Designing a minibinder for a Bacteroidales mobilization protein

The binder covers a mostly helical surface of a mobilization protein from Bacteroidales, where leucine, isoleucine and methionine side chains lie among polar and charged ones.

The target sequence, possibly one domain of the protein: MQDKNRGGRPTKKLSEKRRYSVLLKLNTMEYFTLKSKASEAGVNKNEYLRSLISEGQVKARFTVEQMKKIRLLSGMANNINQIAHRLNTFGVSTVPTELRMLKLLVDEQLKNLKR

The starting binder, 94 residues long: SEFLLEIYLARPIDNADDLEDVDSPEELVEEIIEIAEDAVELLEGKYRKKGRKILDKAVKKLAKLKTKKEIKKYAKKVMKKFMKLLRKSFKASQ

This is the structural model for those sequences.
């Protein structure tokens, strides 16, 4: 009875489907290193990278707190640049000195955090 | 992903007075407040408290100003205060 409206064959669970893509650009050394390591492991490059997600670790360059500061500083720099761009596009000959000084402080802190 | 609608190429504008009439005072206020909010979040300890008081006062004052000239003048004061606070806060956290 129930077989009449049985609609299809088994499919992978939604959580098991590979639905997301990431574009990764590699320089020559990185590419041939990946190719060599994948070949040595007997898997293709995508399988090699996927296994590293499960089993590998990345040494974090910045702490969570440092990342928050970097995001805030970068956002401020962008907002200051947008204001400066609007003023320049409309023929304002100078950006207010205070805005320029704040931008310099922000850029300095970004440089210090990324040293 | 979507097509950007054709945007007119902006020519260089060589008269600052004309440009001040084009910008919305409300947009300028929003951008100033955004910068100030980010600054408050970067401040630490006693400097954050002081920055929040400056931000609260600035929001109220900016809401009453009607012209871009008044807004720019007051915004310079606000940015200067935050620049000084940020410099002190960054120094204290080193």
């Amino acid at each position: 009875m129930q077989d009449k409206n049985r609609g299809g064959r088994p499919t992978k669970k939604l959580s098991e489907k590979r639905r997301y893509s990431v574009l990764l650009k590699l320089n020559t050394m990185e590419y041939f290193t990946l190719k060599s390591k994948a070949s040595e492991a007997g898997v293709n490059k995508n399988e090699y990278l996927r296994s590293l997600i499960s089993e590998g670790q990345v040494k974090a360059r910045f702490t969570v707190e440092q990342m928050k500061k970097i995001r805030l500083l970068s956002g401020m720099a962008n907002n200051i640049n947008q204001i400066a761009h609007r003023l320049n596009t409309f023929g304002v000959s100078t950006v207010p000195t205070e805005l320029r000084m704040l931008k310099l402080l922000v850029d300095e802190q970004l440089k210090n955090l990324k040293r | 992903s979507e097509f950007l609608l054709e945007i007119y190429l902006a020519r260089p504008i060589d008269n600052a007075d004309d440009l001040e009439d084009v910008d919305s005072p409300e947009e300028l206020v929003e951008e100033i407040i955004e910068i100030a909010e980010d600054a408050v979040e970067l401040l630490e300890g006693k400097y954050r408290k002081k920055g929040r008081k400056i931000l609260d006062k600035a929001v109220k004052k900016l809401a009453k100003l009607k012209t871009k000239k008044e807004i720019k003048k007051y915004a310079k004061k606000v940015m200067k205060k935050f620049m000084k606070l940020l410099r002190k806060s960054f120094k204290a956290s080193q």

All structures and binding outcomes here are computed predictions, and none is measured in an experiment. Changes are always made in the binder, each time on the best design so far.

1. The first candidate changes D to I at position 38 in helix 1 and K to Q at position 76 in helix 3. The start cannot be placed reliably on the target, so the old contacts are unknown. Is this an improvement? Prediction: No, it is a step backward. Each change removes a charge, but the candidate's placement is also uncertain, leaving the result unexplained.

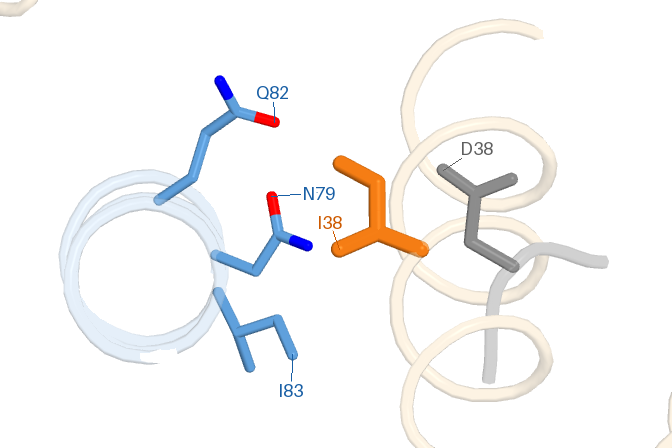
D to I at position 38, designs overlaid, with the old side chain gray, the new one orange, and target N79, Q82 and I83 blue. These views use one predicted model apiece and draw its polar contacts as dashes; only those that persist from model to model count as bonds in the text.

2. Changing E to D at position 41 shortens an acidic side chain in helix 1 whose partners are unknown. Does this improve binding, or is it a liability? Prediction: It is a liability. The charge is the same, so the cause may be shorter reach or aspartate's lower preference for helices, though no dependable complex shows this.

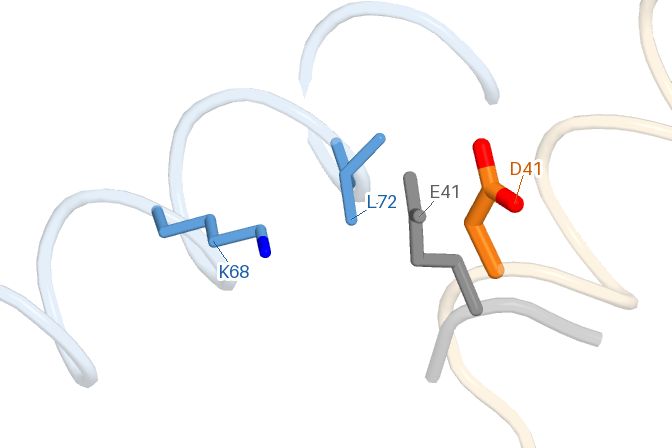
E to D at position 41, with target K68 and L72.

3. This candidate changes L to Y at loop position 19 and A to M at position 39 in helix 1, neither with known contacts. Does it strengthen, weaken or preserve binding? Prediction: It roughly preserves it, by this estimate. The larger side chains bring no well-defined interface and are not kept.

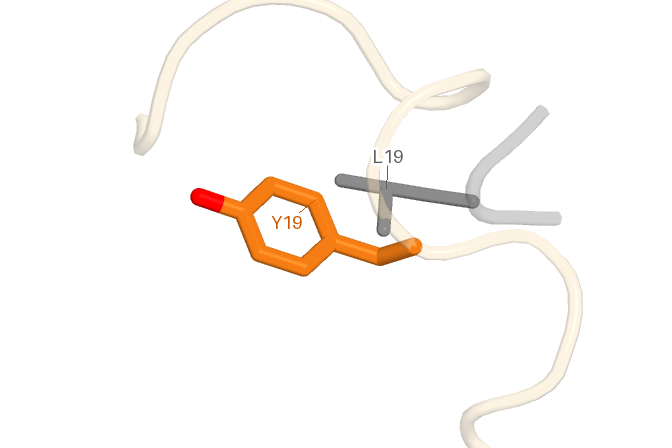
L to Y at position 19, designs overlaid, with no target residue near enough to draw.

4. Helix 1 takes E to F at position 31 and L to D at position 42, and helix 3 takes L to Y at position 86. The old contacts are again unknown. Will the target be bound less tightly? Prediction: Yes, weaker binding is expected. Placement remains uncertain, and no single change can be blamed.

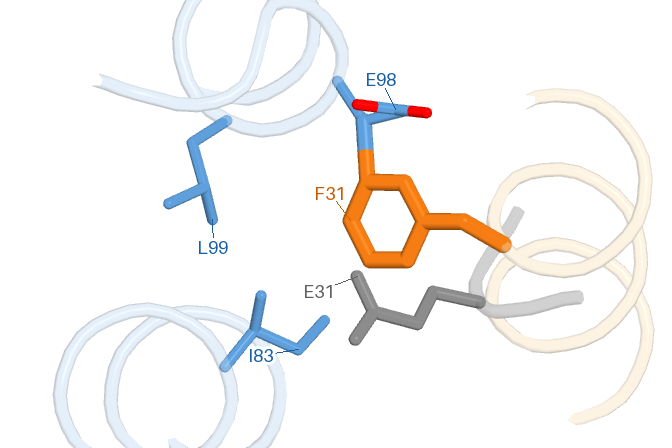
E to F at position 31, designs overlaid, with target I83, E98 and L99.

5. Still on the start, with its undefined contacts, helix 1 takes E to D at position 27, E to N at position 31 and L to V at position 42. How does binding compare? Prediction: Modelled binding is tighter, and this becomes the best design so far. A credible interface appears: binder D27 grazes target R86, N31 rests against target I83, and V42 meets target L72 and L73. Shorter side chains or less negative charge may help the helix settle, but the changes cannot be judged separately.

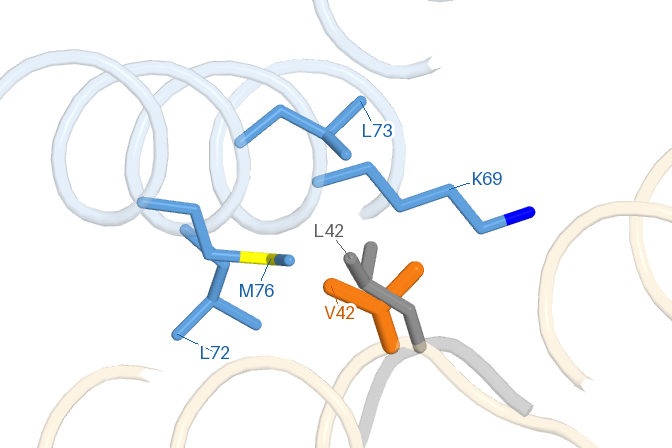
L to V at position 42, with target K69, L72, L73 and M76.

6. This candidate changes R to H at position 11, a loop site without lasting target contact, and I to Q at position 35, where helix 1 lies against target N79, I80 and I83. Does it improve on the best design so far? Prediction: No, it is a large step backward. The binder loses its defined placement. A polar amide probably suits the target's isoleucines poorly, although the loop change may contribute.

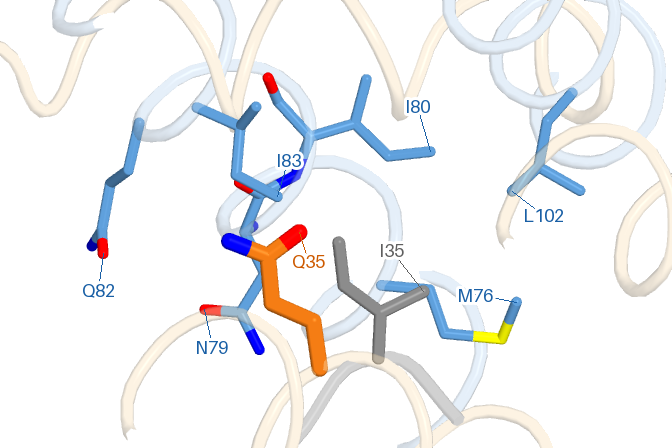
I to Q at position 35, designs overlaid, with target M76, N79, I80, Q82, I83 and L102.

7. The changes are Y to L at position 8, A to E at position 39 and F to T at position 90. Loop residue Y8 has no consistent partner, A39 in helix 1 touches target M76, and F90 in helix 3 covers target L105 and Q109. Is the set a help or a liability? Prediction: It is a severe liability. No reliable complex remains. Placing a charge beside methionine and removing an aromatic ring could both spoil nonpolar packing, and position 8 may also matter.

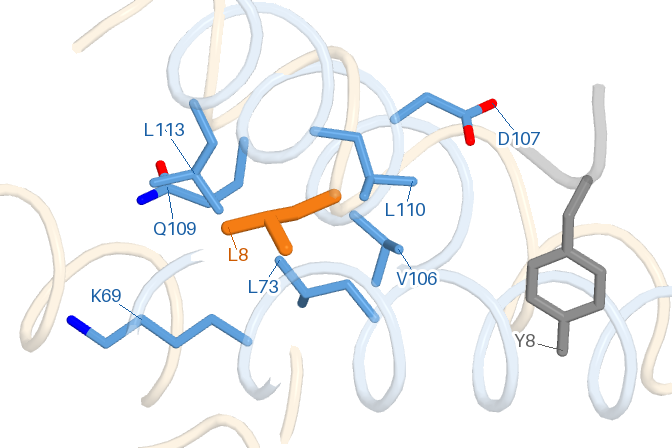
Y to L at position 8, designs overlaid, with target K69, L73, V106, D107, Q109, L110 and L113.

8. This candidate changes D to T at position 38, which lies against target L72 and M76, and K to E at position 68 in helix 3, which brushes the target's F90. Is binding strengthened, weakened or preserved? Prediction: It is about preserved, by this estimate. T38 keeps the same neighbours, and E68 forms a salt bridge with target R86. As the binder moves, its K80 reaches target E98 while its A39 leaves target M76. Gains and losses may cancel, and neither change is kept.

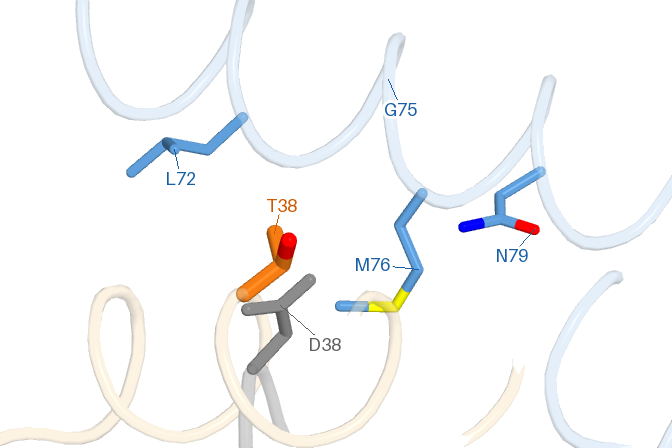
D to T at position 38, with target L72, G75, M76 and N79.

9. Next come Y to K at position 8, which has no steady partner, and V to L at position 42, which touches target L72 and L73. Will the target be held less tightly? Prediction: No, more tightly as modelled, and both changes are carried forward. The restored L42 keeps those contacts and adds target K69, while the binder shifts and its A39 leaves target M76. Leucine's longer reach may fill this patch better, but K8 could contribute despite having no lasting contact.

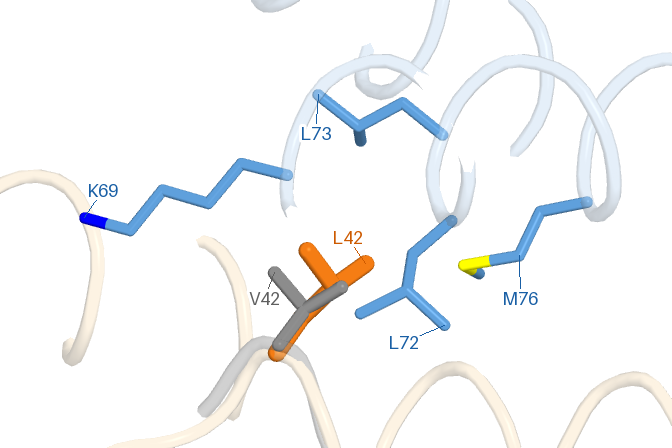
V to L at position 42, with target K69, L72, L73 and M76.

10. The only change is M to H at position 83, where helix 3 meets target M101 and L102. How does this candidate bind compared with the best design so far? Prediction: It is expected to bind more tightly, and H83 is kept. Histidine retains both neighbours and reaches target L105. The binder resettles, its E34 hydrogen bonding to target N79 and its M79 touching target E98. The flat ring probably fits better than flexible methionine, with benefits spreading to both contacting helices.

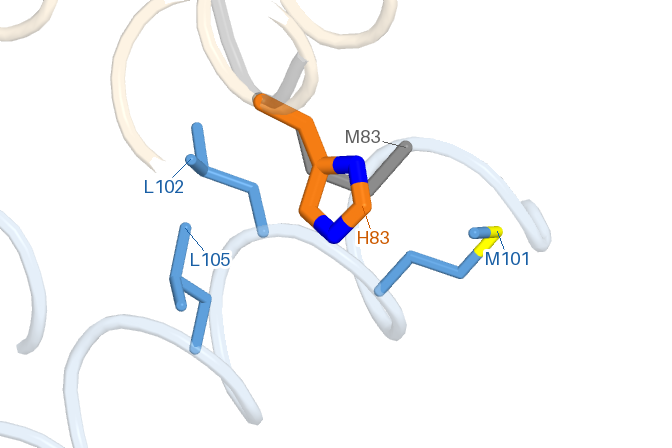
M to H at position 83, with target M101, L102 and L105.

11. This candidate changes D to L at position 27, N to F at position 31 and H to M at position 83. D27 forms a salt bridge with target R86, N31 hydrogen bonds to target N79, Q82 and R86 and touches I83, and H83 meets target M101, L102 and L105. Is it an improvement? Prediction: No, it is a step backward. L27 and F31 keep their neighbours but lose the polar bonds. M83 misses target L105, and binder M79 leaves target E98 and L102. Nonpolar contact may be a poor substitute for those bonds, though undoing H83 could itself explain the loss.

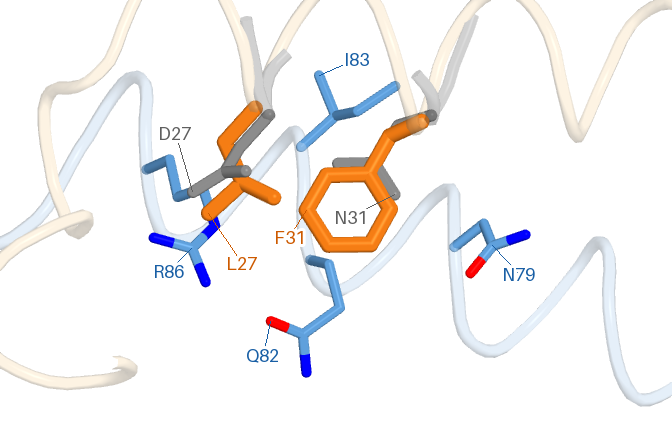
N to F at position 31 and D to L at position 27, designs overlaid, with target N79, Q82, I83 and R86.

12. The changes are D to Q at position 27, paired with target R86, and F to T at position 90, resting on target L105 and Q109. Do they improve binding or harm it? Prediction: They do great harm to computed binding. Q27 only grazes target R86 and T90 only grazes target Q109, while the shifted binder brings its L86 against target L105. Loss of the charge pair and loss of the large ring are both plausible causes.

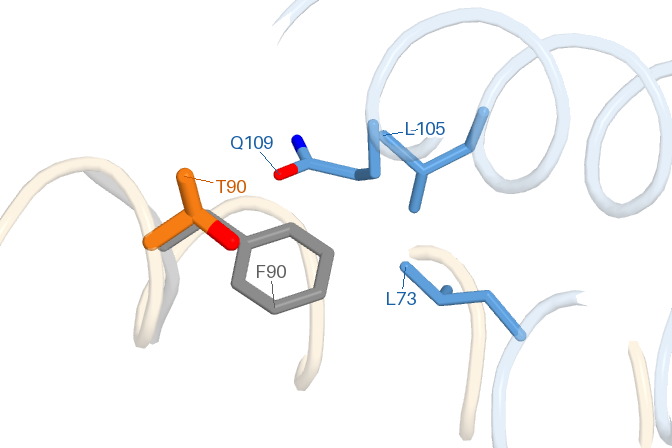
F to T at position 90, with target L73, L105 and Q109.

13. This candidate changes only K to L at position 8, a loop residue without a steady target contact. Does that strengthen, weaken or preserve binding? Prediction: It weakens it greatly, by this estimate. L8 has no lasting partner either, but the binder moves. Its D27 loses the salt bridge to target R86, and its E44 moves away from the like-charged target E65. The effect seems indirect, since contacts at position 8 do not explain it.

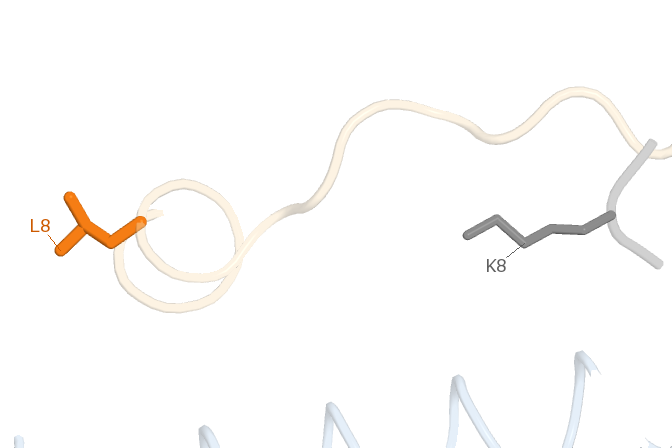
K to L at position 8, designs overlaid, with no target residue near enough to draw.

14. The changes are V to Q at loop position 22, which brushes target R86, and F to L at position 90, which covers target L105 and Q109. Will the target be bound less tightly? Prediction: Yes, far less tightly as modelled. Q22 has no consistent contact, L90 keeps the same neighbours, and a shift costs binder N31 its hydrogen bond to target R86. Leucine may lack the ring's breadth, but the change at position 22 could also be responsible.

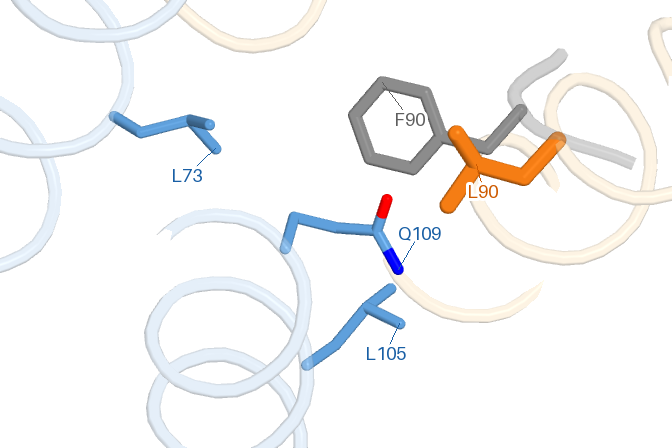
F to L at position 90, with target L73, L105 and Q109.

15. This candidate changes N to E at position 31, which hydrogen bonds to target N79, Q82 and R86, and K to L at position 68, which lies against the target's F90. How does binding compare? Prediction: It is expected to be weaker. In the shifted complex, E31 still touches target I83 and gains a salt bridge with target R86, but the hydrogen-bond network is gone and L68 has no steady partner. An amide, which both donates and accepts hydrogen bonds, may suit this site better than a carboxylate, though the change is not tested alone.

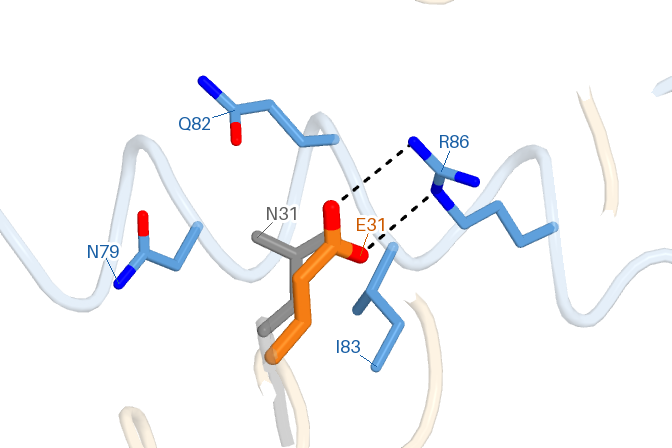
N to E at position 31, with target N79, Q82, I83 and R86.

16. The changes are E to L at position 6, I to M at position 32 and E to Y at position 44. Loop residue E6 has no regular partner, I32 in helix 1 grazes target I83, and loop residue E44 forms a salt bridge with target K69 while lying near target E65. Is this an improvement? Prediction: No, it is a large step backward. The binder can no longer be placed with confidence. Losing the salt bridge may contribute, but the causes cannot be separated.

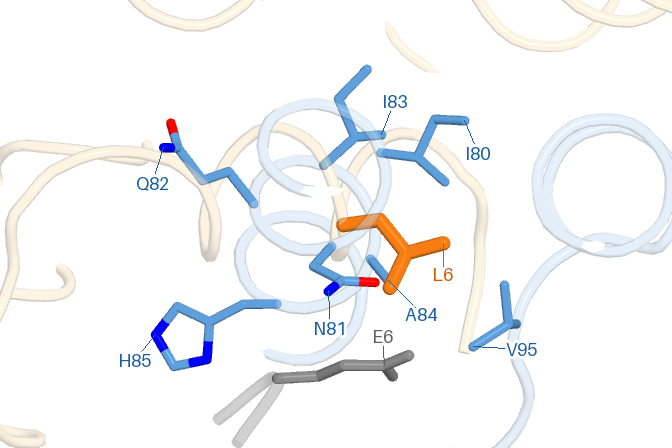
E to L at position 6, designs overlaid, with target I80, N81, Q82, I83, A84, H85 and V95.

17. This candidate changes I to R at position 13, a loop site without lasting contact, and M to A at position 79, where helix 3 meets target E98, L99 and L102. Does it improve binding, or is it a liability? Prediction: It improves predicted binding, and both changes are kept. R13 finds no steady partner, and A79 touches target E98 and L99. The binder shifts so that its A39 meets target M76, its K80 meets target E98, and its E44 moves away from target E65. The smaller side chain may let the helices seat better, although R13 could share the credit.

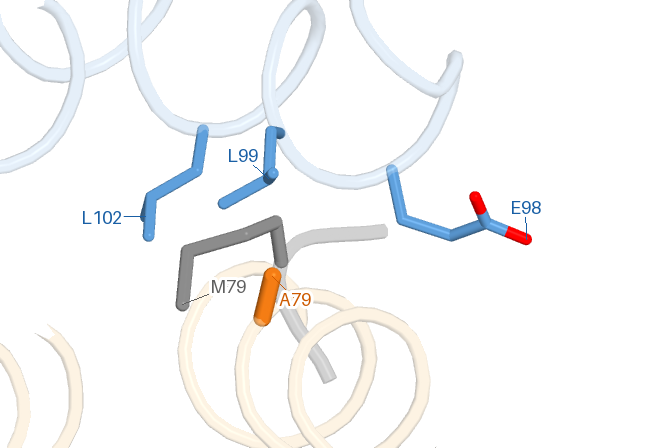
M to A at position 79, with target E98, L99 and L102.

Candidate 17 is the best overall and is predicted to bind far better than the start, from which it differs by K8, R13, D27, N31, A79 and H83.

Its sequence: SEFLLEIKLARPRDNADDLEDVDSPEDLVENIIEIAEDAVELLEGKYRKKGRKILDKAVKKLAKLKTKKEIKKYAKKVAKKFHKLLRKSFKASQ

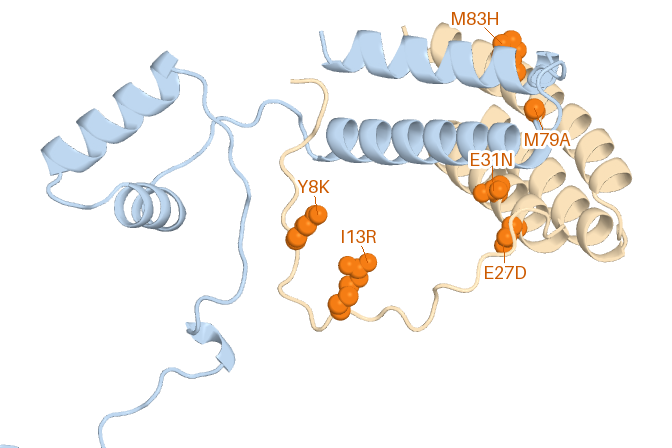
The final complex, with the target pale blue, the binder pale orange, and side chains that differ from the start as orange spheres.

Against this target, the predictions favor a binder that matches polar and nonpolar patches using two helices. In helix 1, they favor an acid at position 27 for target R86 and a small amide at 31 for target N79, Q82 and R86. Nonpolar side chains fill out that face: L28 against target I83 and L87, I35 against target I80, A39 against target M76, and L42 against target L72 and L73. Binder E41 and E44 pair with target K68 and K69.

In helix 3, the favored design has a small residue at 79 beside target E98 and L99, histidine at 83 against target M101, L102 and L105, and phenylalanine at 90 against target L105 and Q109.

Single changes argue against aspartate at 41, methionine at 83 and leucine at 8, even though position 8 makes no steady contact. Less directly, since the changes come in groups, the predictions discourage polar or charged side chains at 35 and 39, smaller ones at 90, and giving up the polar bonds of binder D27, N31 and E44.